Side-chain swaps in a minibinder designed against an actinomycete nitroreductase

The target was a nitroreductase from Actinomycetes, possibly a single domain of the enzyme. Its site comprised a helical face rich in aromatic residues, an adjoining loop, and a second helical stretch bearing tyrosine, lysines and tryptophans.

Target sequence: MSELDRWTKMFNAFVGRLARAGISVTGARELETIGRKSGQPRTTPVNLMKVDGQPYLVAPRGQTDWVRNVRKNPEVKLRLGRRVETYTAVEVHGDAAVPVMRYYLKKWFWEVGAFFPEGVRAKSTDAEIAGIIPAHPVFKLQPSSPVE

Starting binder, 73 residues with three helices: SPPPPPTEEEVEEIAEDFVAGLEDFNNEELDEIKEILEPYLEDLKENDPDSPQSQAGIRIFELIKELIEEMQQ

A model of the two together, with the target as the first chain:
């Protein structure tokens, strides 16, 4: 238990040191969604994750406000400073989400493991990982301009 | 504008400071740490590998791996 806390503090300090040197390793972005009730922009911090060059978001906490907003209106923006990228978020279900969730757990479980009480890890079977996808939605981000 | 990329001395310092915190981990724990670090290294190589910042980050993670492997010998 204290080893996980010690590791987390060490890794966060390392990430902070990298950030001060201009090296970003978290994919940190500000996610802008359209509020499902207000119609107004809503923002929340997320970590953009690329798998085989394709950008994804995973919701470790489950069906939060931003997940609900995206499900109603899939147009989202990812902001890093002045850089803004617009995407259509497409929810990935079942077996198709398994490789993405596996990679997410490999990269992030040390930080977000408390949100995964199911006991599933990156080394778990495909079936075990598939079983937790409904509780931890996965979205593929597609560039919003390209379909014409 | 982005800050200048770290110098070689800074790269070594960052890696050595991180690894110094690992002195109490056993070889199994060190293997797990290498596995945790691997996707971050992969992301730097995939996303923007030609930027000076990404190159410095890649060098830092590769040096950390080398230092961990030396500890495991």
């Amino acid at each position: 238990m204290s080893e996980l806390d010690r590791w987390t503090k060490m890794f966060n300090a390392f990430v902070g040191r990298l950030a001060r040197a201009g090296i970003s390793v978290t994919g940190a972005r500000e996610l802008e969604t359209i509020g499902r009730k207000s119609g107004q922009p809503r923002t929340t911090p997320v970590n953009l994750m690329k798998v085989d060059g394709q950008p994804y978001l995973v919701a470790p906490r489950g069906q939060t406000d931003w997940v609900r907003n995206v499900r109603k209106n899939p147009e989202v923006k990812l902001r890093l400073g002045r850089r803004v990228e617009t995407y259509t978020a497409v929810e990935v279900h079942g077996d198709a989400a398994v490789p993405v969730m596996r990679y997410y757990l490999k990269k992030w479980f040390w930080e977000v493991g408390a949100f995964f009480p199911e006991g599933v890890r990156a080394k778990s079977t495909d079936a075990e990982i598939a079983g937790i996808i409904p509780a931890h939605p996965v979205f593929k981000l597609q560039p919003s301009s390209p379909v014409e | 504008s982005p800050p200048p990329p770290p110098t070689e001395e800074e790269v070594e310092e960052i890696a050595e400071d991180f690894v110094a915190g690992l002195e109490d981990f056993n070889n199994e724990e060190l293997d797990e740490i290498k596995e945790i670090l691997e996707p971050y290294l992969e992301d730097l190589k995939e996303n923007d590998p030609d930027s000076p910042q990404s190159q410095a980050g890649i060098r830092i993670f590769e040096l950390i791996k080398e230092l961990i492997e030396e500890m495991q010998q």

All structures and outcomes were computed, and none was confirmed by experiment. Each mutant was compared with the parent sequence, meaning the best design up to that point, and swaps were carried forward only where stated.

Tyr40→Gln altered a helix 2 residue that lay against target Phe11, Val25 and Lys107 and hydrogen-bonded to Trp110 and the Lys107 backbone. The swap was predicted to be damaging. Glutamine only grazed this pocket, and binder Asp43 lost its hydrogen bond to target Tyr103, suggesting that a flexible amide could not replace the ring's packing.

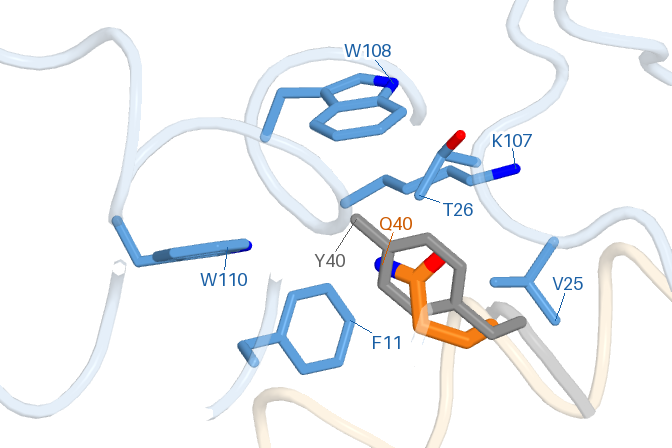
Tyr40→Gln beside target Phe11, Val25, Lys107 and Trp110, with the old side chain gray, the new one orange and target residues blue. Only one of the repeated predictions is pictured each time, with dashes for its possible hydrogen bonds; the text follows the consensus of the predictions, so the two can differ.

Ile33→Val shortened a helix 2 side chain resting on target Trp7. This was predicted to be tolerated. Valine still reached the indole, so the extra carbon seemed dispensable, although some contacts lapsed elsewhere, including the salt bridge from binder Glu13 to target Arg17.

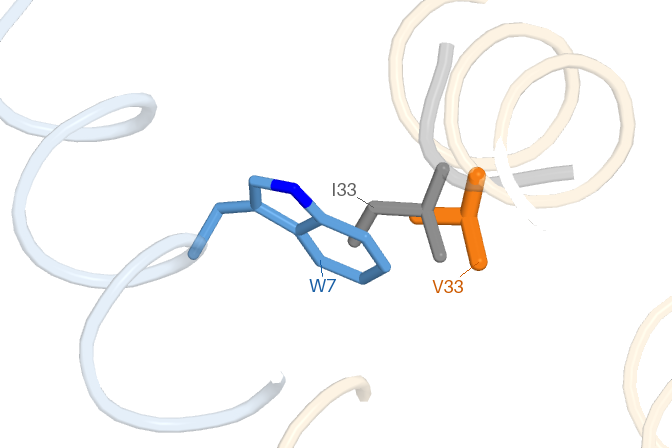
Ile33→Val beside target Trp7.

Asn47→Glu placed a charge where helix 2 touched target Lys50, and was predicted to be harmless. Glutamate kept that contact and added a salt bridge to target Arg29. The pairing brought no net gain, perhaps because water competes well for charges at an interface's edge.

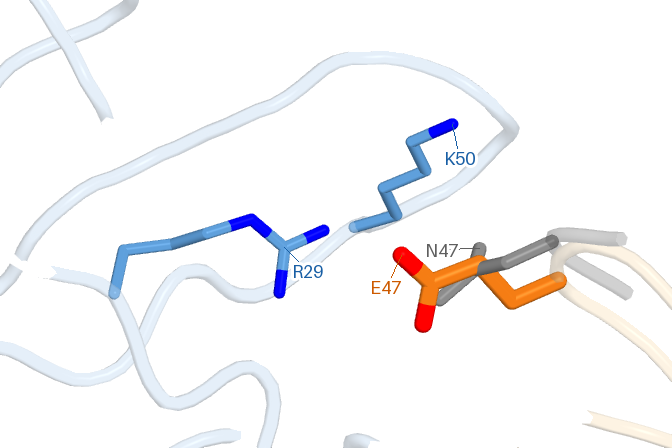
Asn47→Glu with target Arg29 and Lys50.

In helix 3, Gly57→Ser added a side chain where the binder only brushed target Ile23. The prediction was that this would be severely damaging. No reliable binding arrangement emerged, so contacts could not explain the result; possibly the position had no room for a side chain.

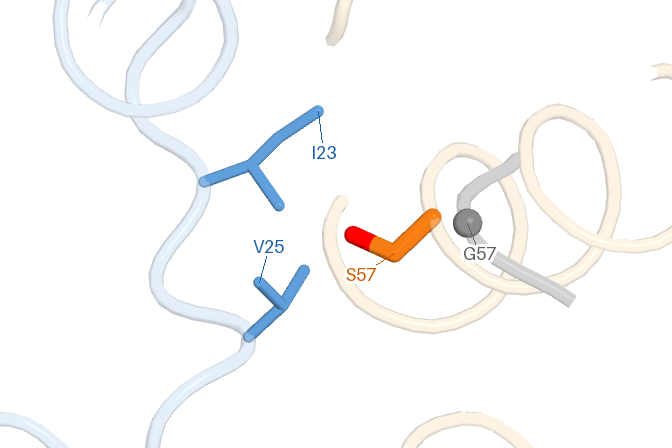
Gly57→Ser with target Ile23 and Val25.

Glu35→Asp shortened a helix 2 acid that made glancing contact with target Lys106 and Lys123. It was predicted to be tolerated. Aspartate had no persistent partner on the target, consistent with a position that contributed little.

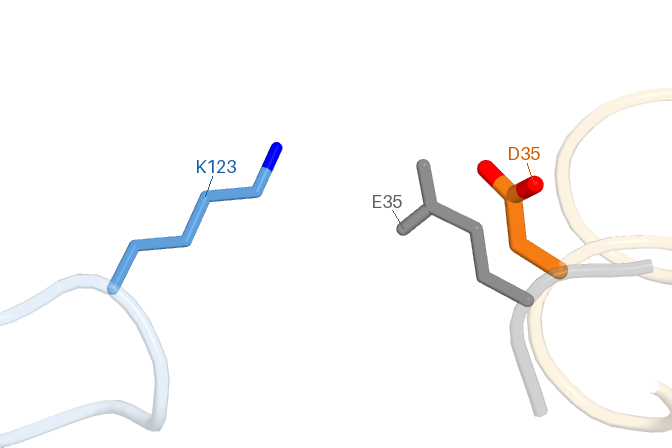
Glu35→Asp with target Lys123.

Asp43→Asn + Gln53→Glu involved helices 2 and 3. Asp43 had formed a hydrogen bond with target Tyr103 and a salt bridge with Lys107, while Gln53 lay against target Gly22. Together the swaps were predicted to be harmful. Asn43 turned to target Trp108 and the Val25 backbone, Glu53 stayed on Gly22, and binder Pro39 lost its hold on target Tyr103. Loss of the charge pair was a plausible cause, but neither swap was isolated.

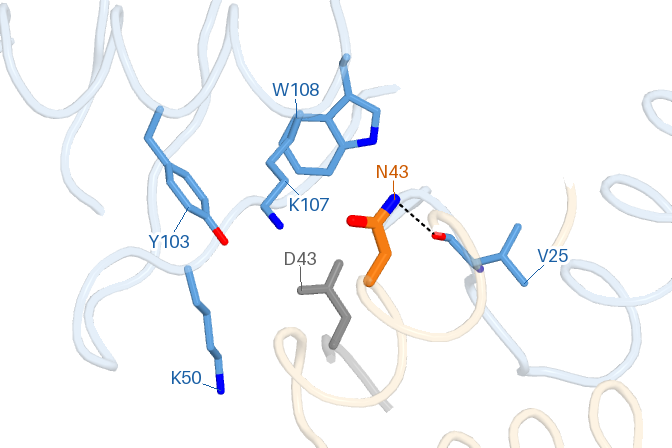
Asp43→Asn among target Val25, Tyr103, Lys107 and Trp108.

Phe18→Met + Ile36→Val changed two residues that met target Trp7, with Phe18, in helix 1, also touching target Phe14. This mutant was predicted to be highly damaging. It could not be placed on the target with confidence, perhaps because too much hydrophobic packing had been removed at once.

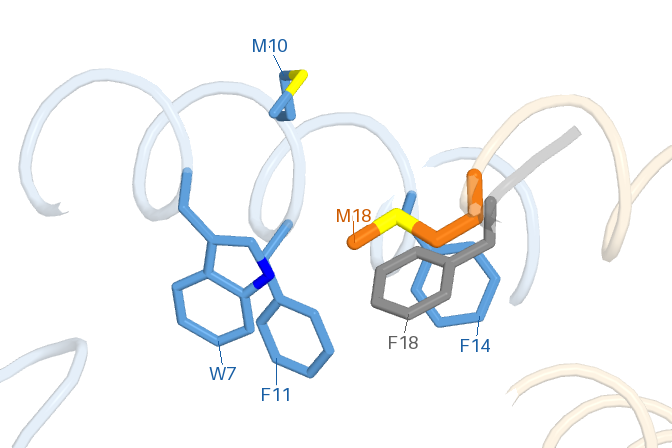
Phe18→Met with target Trp7, Met10, Phe11 and Phe14.

Glu42→Pro + Gln53→Tyr replaced a helix 2 residue hydrogen-bonded to target Tyr103 and the residue beside target Gly22. A harmful effect was predicted. Tyr53 still met Gly22, but Pro42 made no lasting contact and binder Pro39 parted from target Lys107. Proline, lacking a backbone amide hydrogen, may have disturbed the helix, though the tyrosine could also have been responsible.

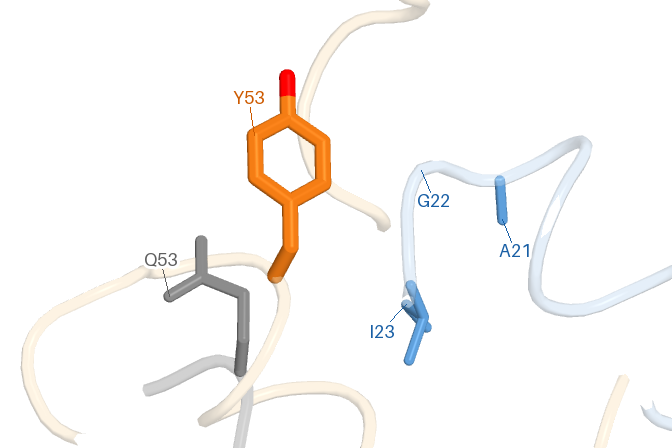
Gln53→Tyr beside target Ala21, Gly22 and Ile23.

Ile36→Phe enlarged a helix 2 contact with target Trp7 and was predicted to be harmless. The ring additionally reached target Phe11 and Trp110, while binder Asp43 lost its hydrogen bond to target Tyr103 and binder Pro3 left target Gly22. Gains and losses may have cancelled.

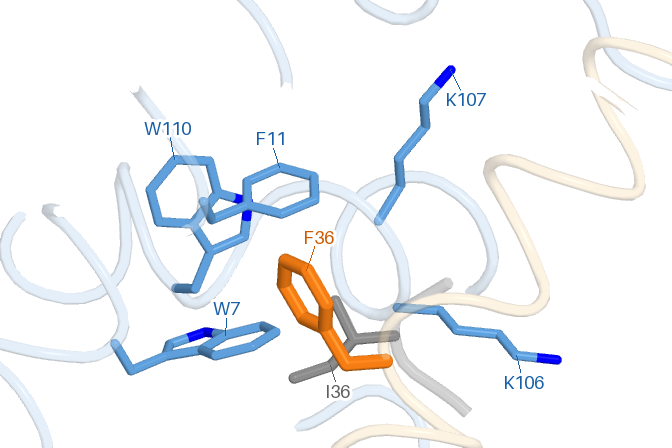
Ile36→Phe among target Trp7, Phe11 and Trp110.

Tyr40→Phe removed the hydroxyl from the residue that sat among target Phe11, Val25 and Lys107 and hydrogen-bonded to Trp110 and the Lys107 backbone. The swap was predicted to be advantageous, and this mutant became the parent sequence. Phenylalanine gave up the hydrogen bonds, kept the packing and also met target Trp108. Taken with the glutamine result, this suggested that the pocket valued a nonpolar ring, and that the hydroxyl's bonds did not repay the cost of burying it.

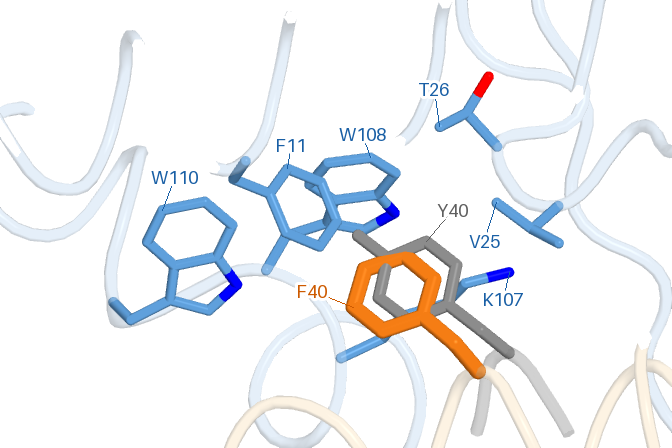
Tyr40→Phe among target Phe11, Val25, Lys107, Trp108 and Trp110.

Gln53→His put an imidazole at the helix 3 contact with target Gly22. It was predicted to be very harmful. His53 held no stable contact and the binder shifted, losing the links from its Ile36, Pro39 backbone and Glu42 to target Trp110, Tyr103 and Lys106, respectively. The ring may have fitted poorly against the loop, although the small original contact hardly explained so large an effect.

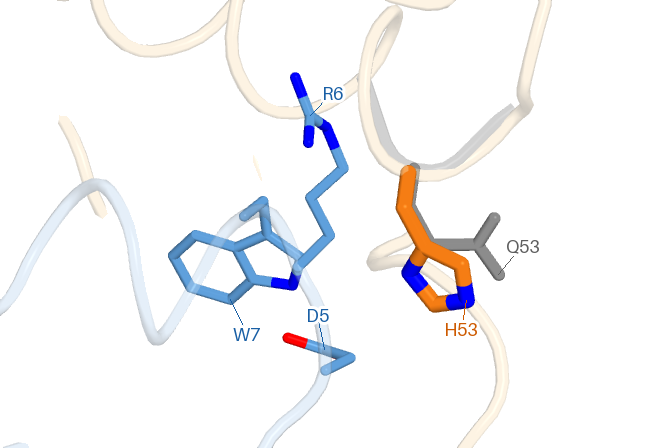
Gln53→His with target Asp5, Arg6 and Trp7, the old binder overlaid on the new pose.

Glu29→Met + Gln53→His combined that swap beside target Gly22 with replacement of a helix 2 acid lying near the like-charged target Glu3. The pair was predicted to be damaging. The binder adopted a different orientation, with His53 against target Leu4 and Trp7 and Met29 lacking a regular partner. Because histidine alone had also moved the binder, this mutant said little about methionine.

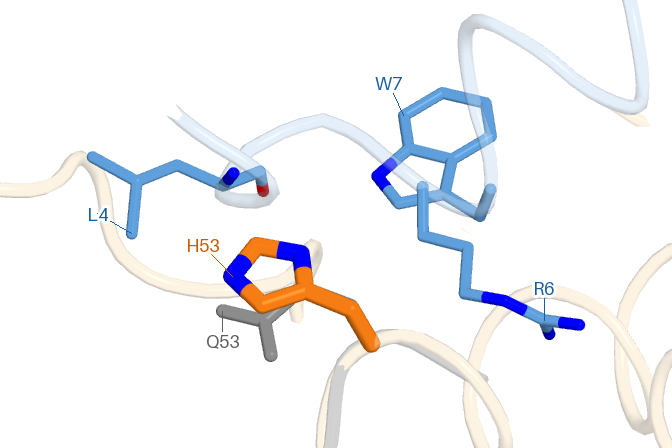
Gln53→His with target Leu4, Arg6 and Trp7, the old binder superimposed on the new pose.

Phe18→Leu + Ile36→Val reduced two side chains flanking target Trp7, the first also touching target Phe14 and the second Trp110. These swaps were predicted to be harmful. Leu18 met target Trp7, Met10 and Phe14, whereas Val36 retained only Trp110. As with the methionine and valine pairing, smaller residues probably covered the aromatic face less well, but each position's share remained unknown.

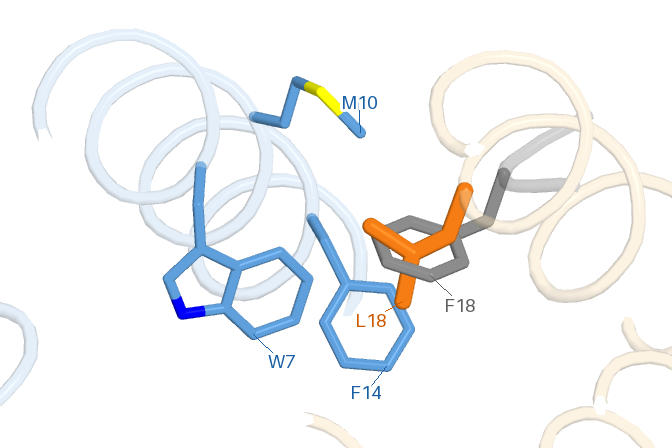
Phe18→Leu beside target Trp7, Met10 and Phe14.

Asn47→Tyr + Ile64→Phe introduced rings at the helix 2 contact with target Lys50 and a helix 3 contact with target Phe14. The combination was predicted to be severely damaging. No dependable complex was obtained, leaving crowding by either ring as only a conjecture.

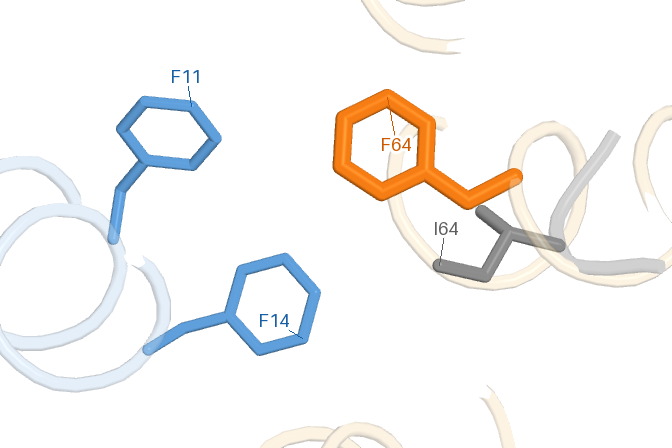
Ile64→Phe with target Phe11 and Phe14.

Asn26→Ser + Glu29→Met changed a loop residue with no settled target contact and the acid near target Glu3. Predicted to be strongly helpful, both swaps entered the parent sequence. Ser26 formed hydrogen bonds with Glu3, including through backbone, and Met29 lay against target Glu3, Leu4 and Trp7. Binder Leu22 and Phe25 also gained contact with Trp7. Relief of charge repulsion probably let this region close onto the target helix, although the credit could not be divided between the swaps.

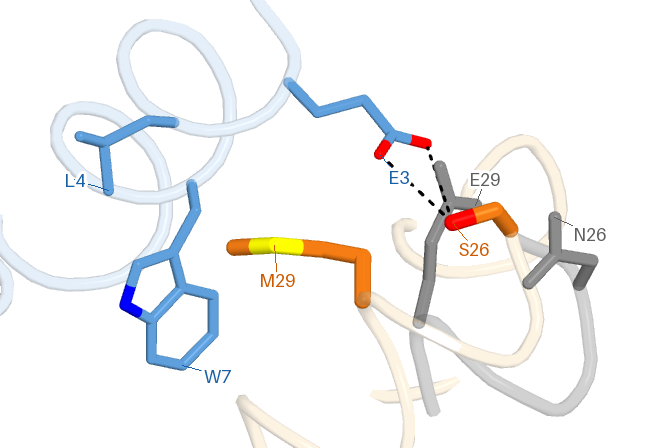
Asn26→Ser + Glu29→Met beside target Glu3, Leu4 and Trp7.

Phe40→His + Asp43→Asn altered the ring held among target Phe11, Val25, Thr26, Lys107 and Trp108, and the acid bonded to target Tyr103 and Lys107. The mutant was predicted to be highly harmful. His40 kept most of the pocket contacts, but Asn43 lost the salt bridge and bonded to the target Val25 backbone, while binder Pro39 and Glu42 lost their polar links to target Tyr103 and Lys106. A more polar ring and a missing charge could each have contributed.

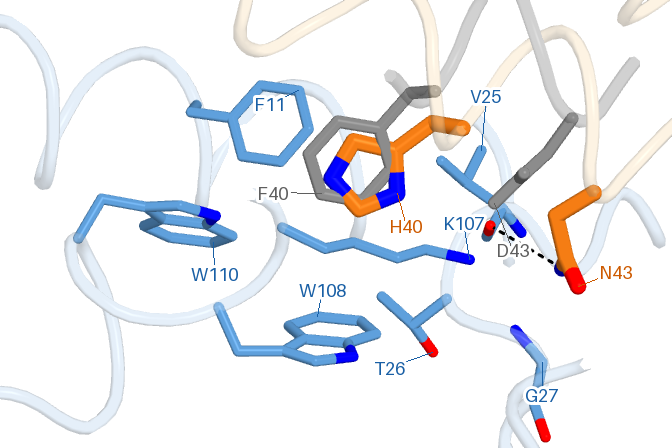
Phe40→His + Asp43→Asn among target Phe11, Val25, Lys107 and Trp108.

The best design overall carried Asn26→Ser + Glu29→Met + Tyr40→Phe. Its interface was modelled with confidence and was predicted to be far better than that of the starting binder.

Final sequence: SPPPPPTEEEVEEIAEDFVAGLEDFSNEMLDEIKEILEPFLEDLKENDPDSPQSQAGIRIFELIKELIEEMQQ

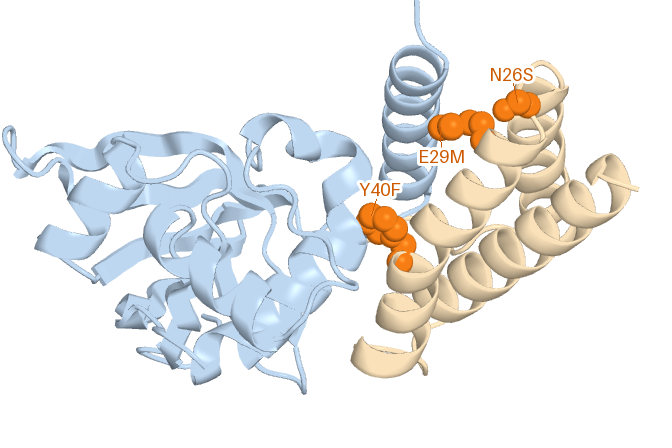
The whole final complex, with the target pale blue, the binder pale orange and side chains that differ from the start as orange spheres.

Overall, the predictions favored broad hydrophobic coverage of target Trp7, Met10, Phe11 and Phe14, supplied by binder Ile14, Phe18, Leu22, Phe25, Ile33, Ile36, Leu37, Ile60, Phe61 and Ile64. At binder position 40 they preferred a nonpolar aromatic ring, even over one that made hydrogen bonds. Near target Glu3 they favored a small hydrogen-bonding residue at binder position 26 together with an uncharged, hydrophobic one at 29. The best design also kept binder Pro39, Glu42 and Asp43 against target Tyr103, Lys106 and Lys107, matching acids to lysines, although neither acid was tested alone.

The predictions disfavored serine in place of binder Gly57, histidine in place of Gln53, and glutamine at position 40. On the less certain evidence of paired swaps, they also argued against shrinking binder positions 18 and 36 together, neutralizing Asp43, placing proline at 42, or putting rings at both 47 and 64. Binder positions 33, 35, 36 and 47 each accepted a single swap, but extra contacts at 36 and 47 brought no predicted benefit.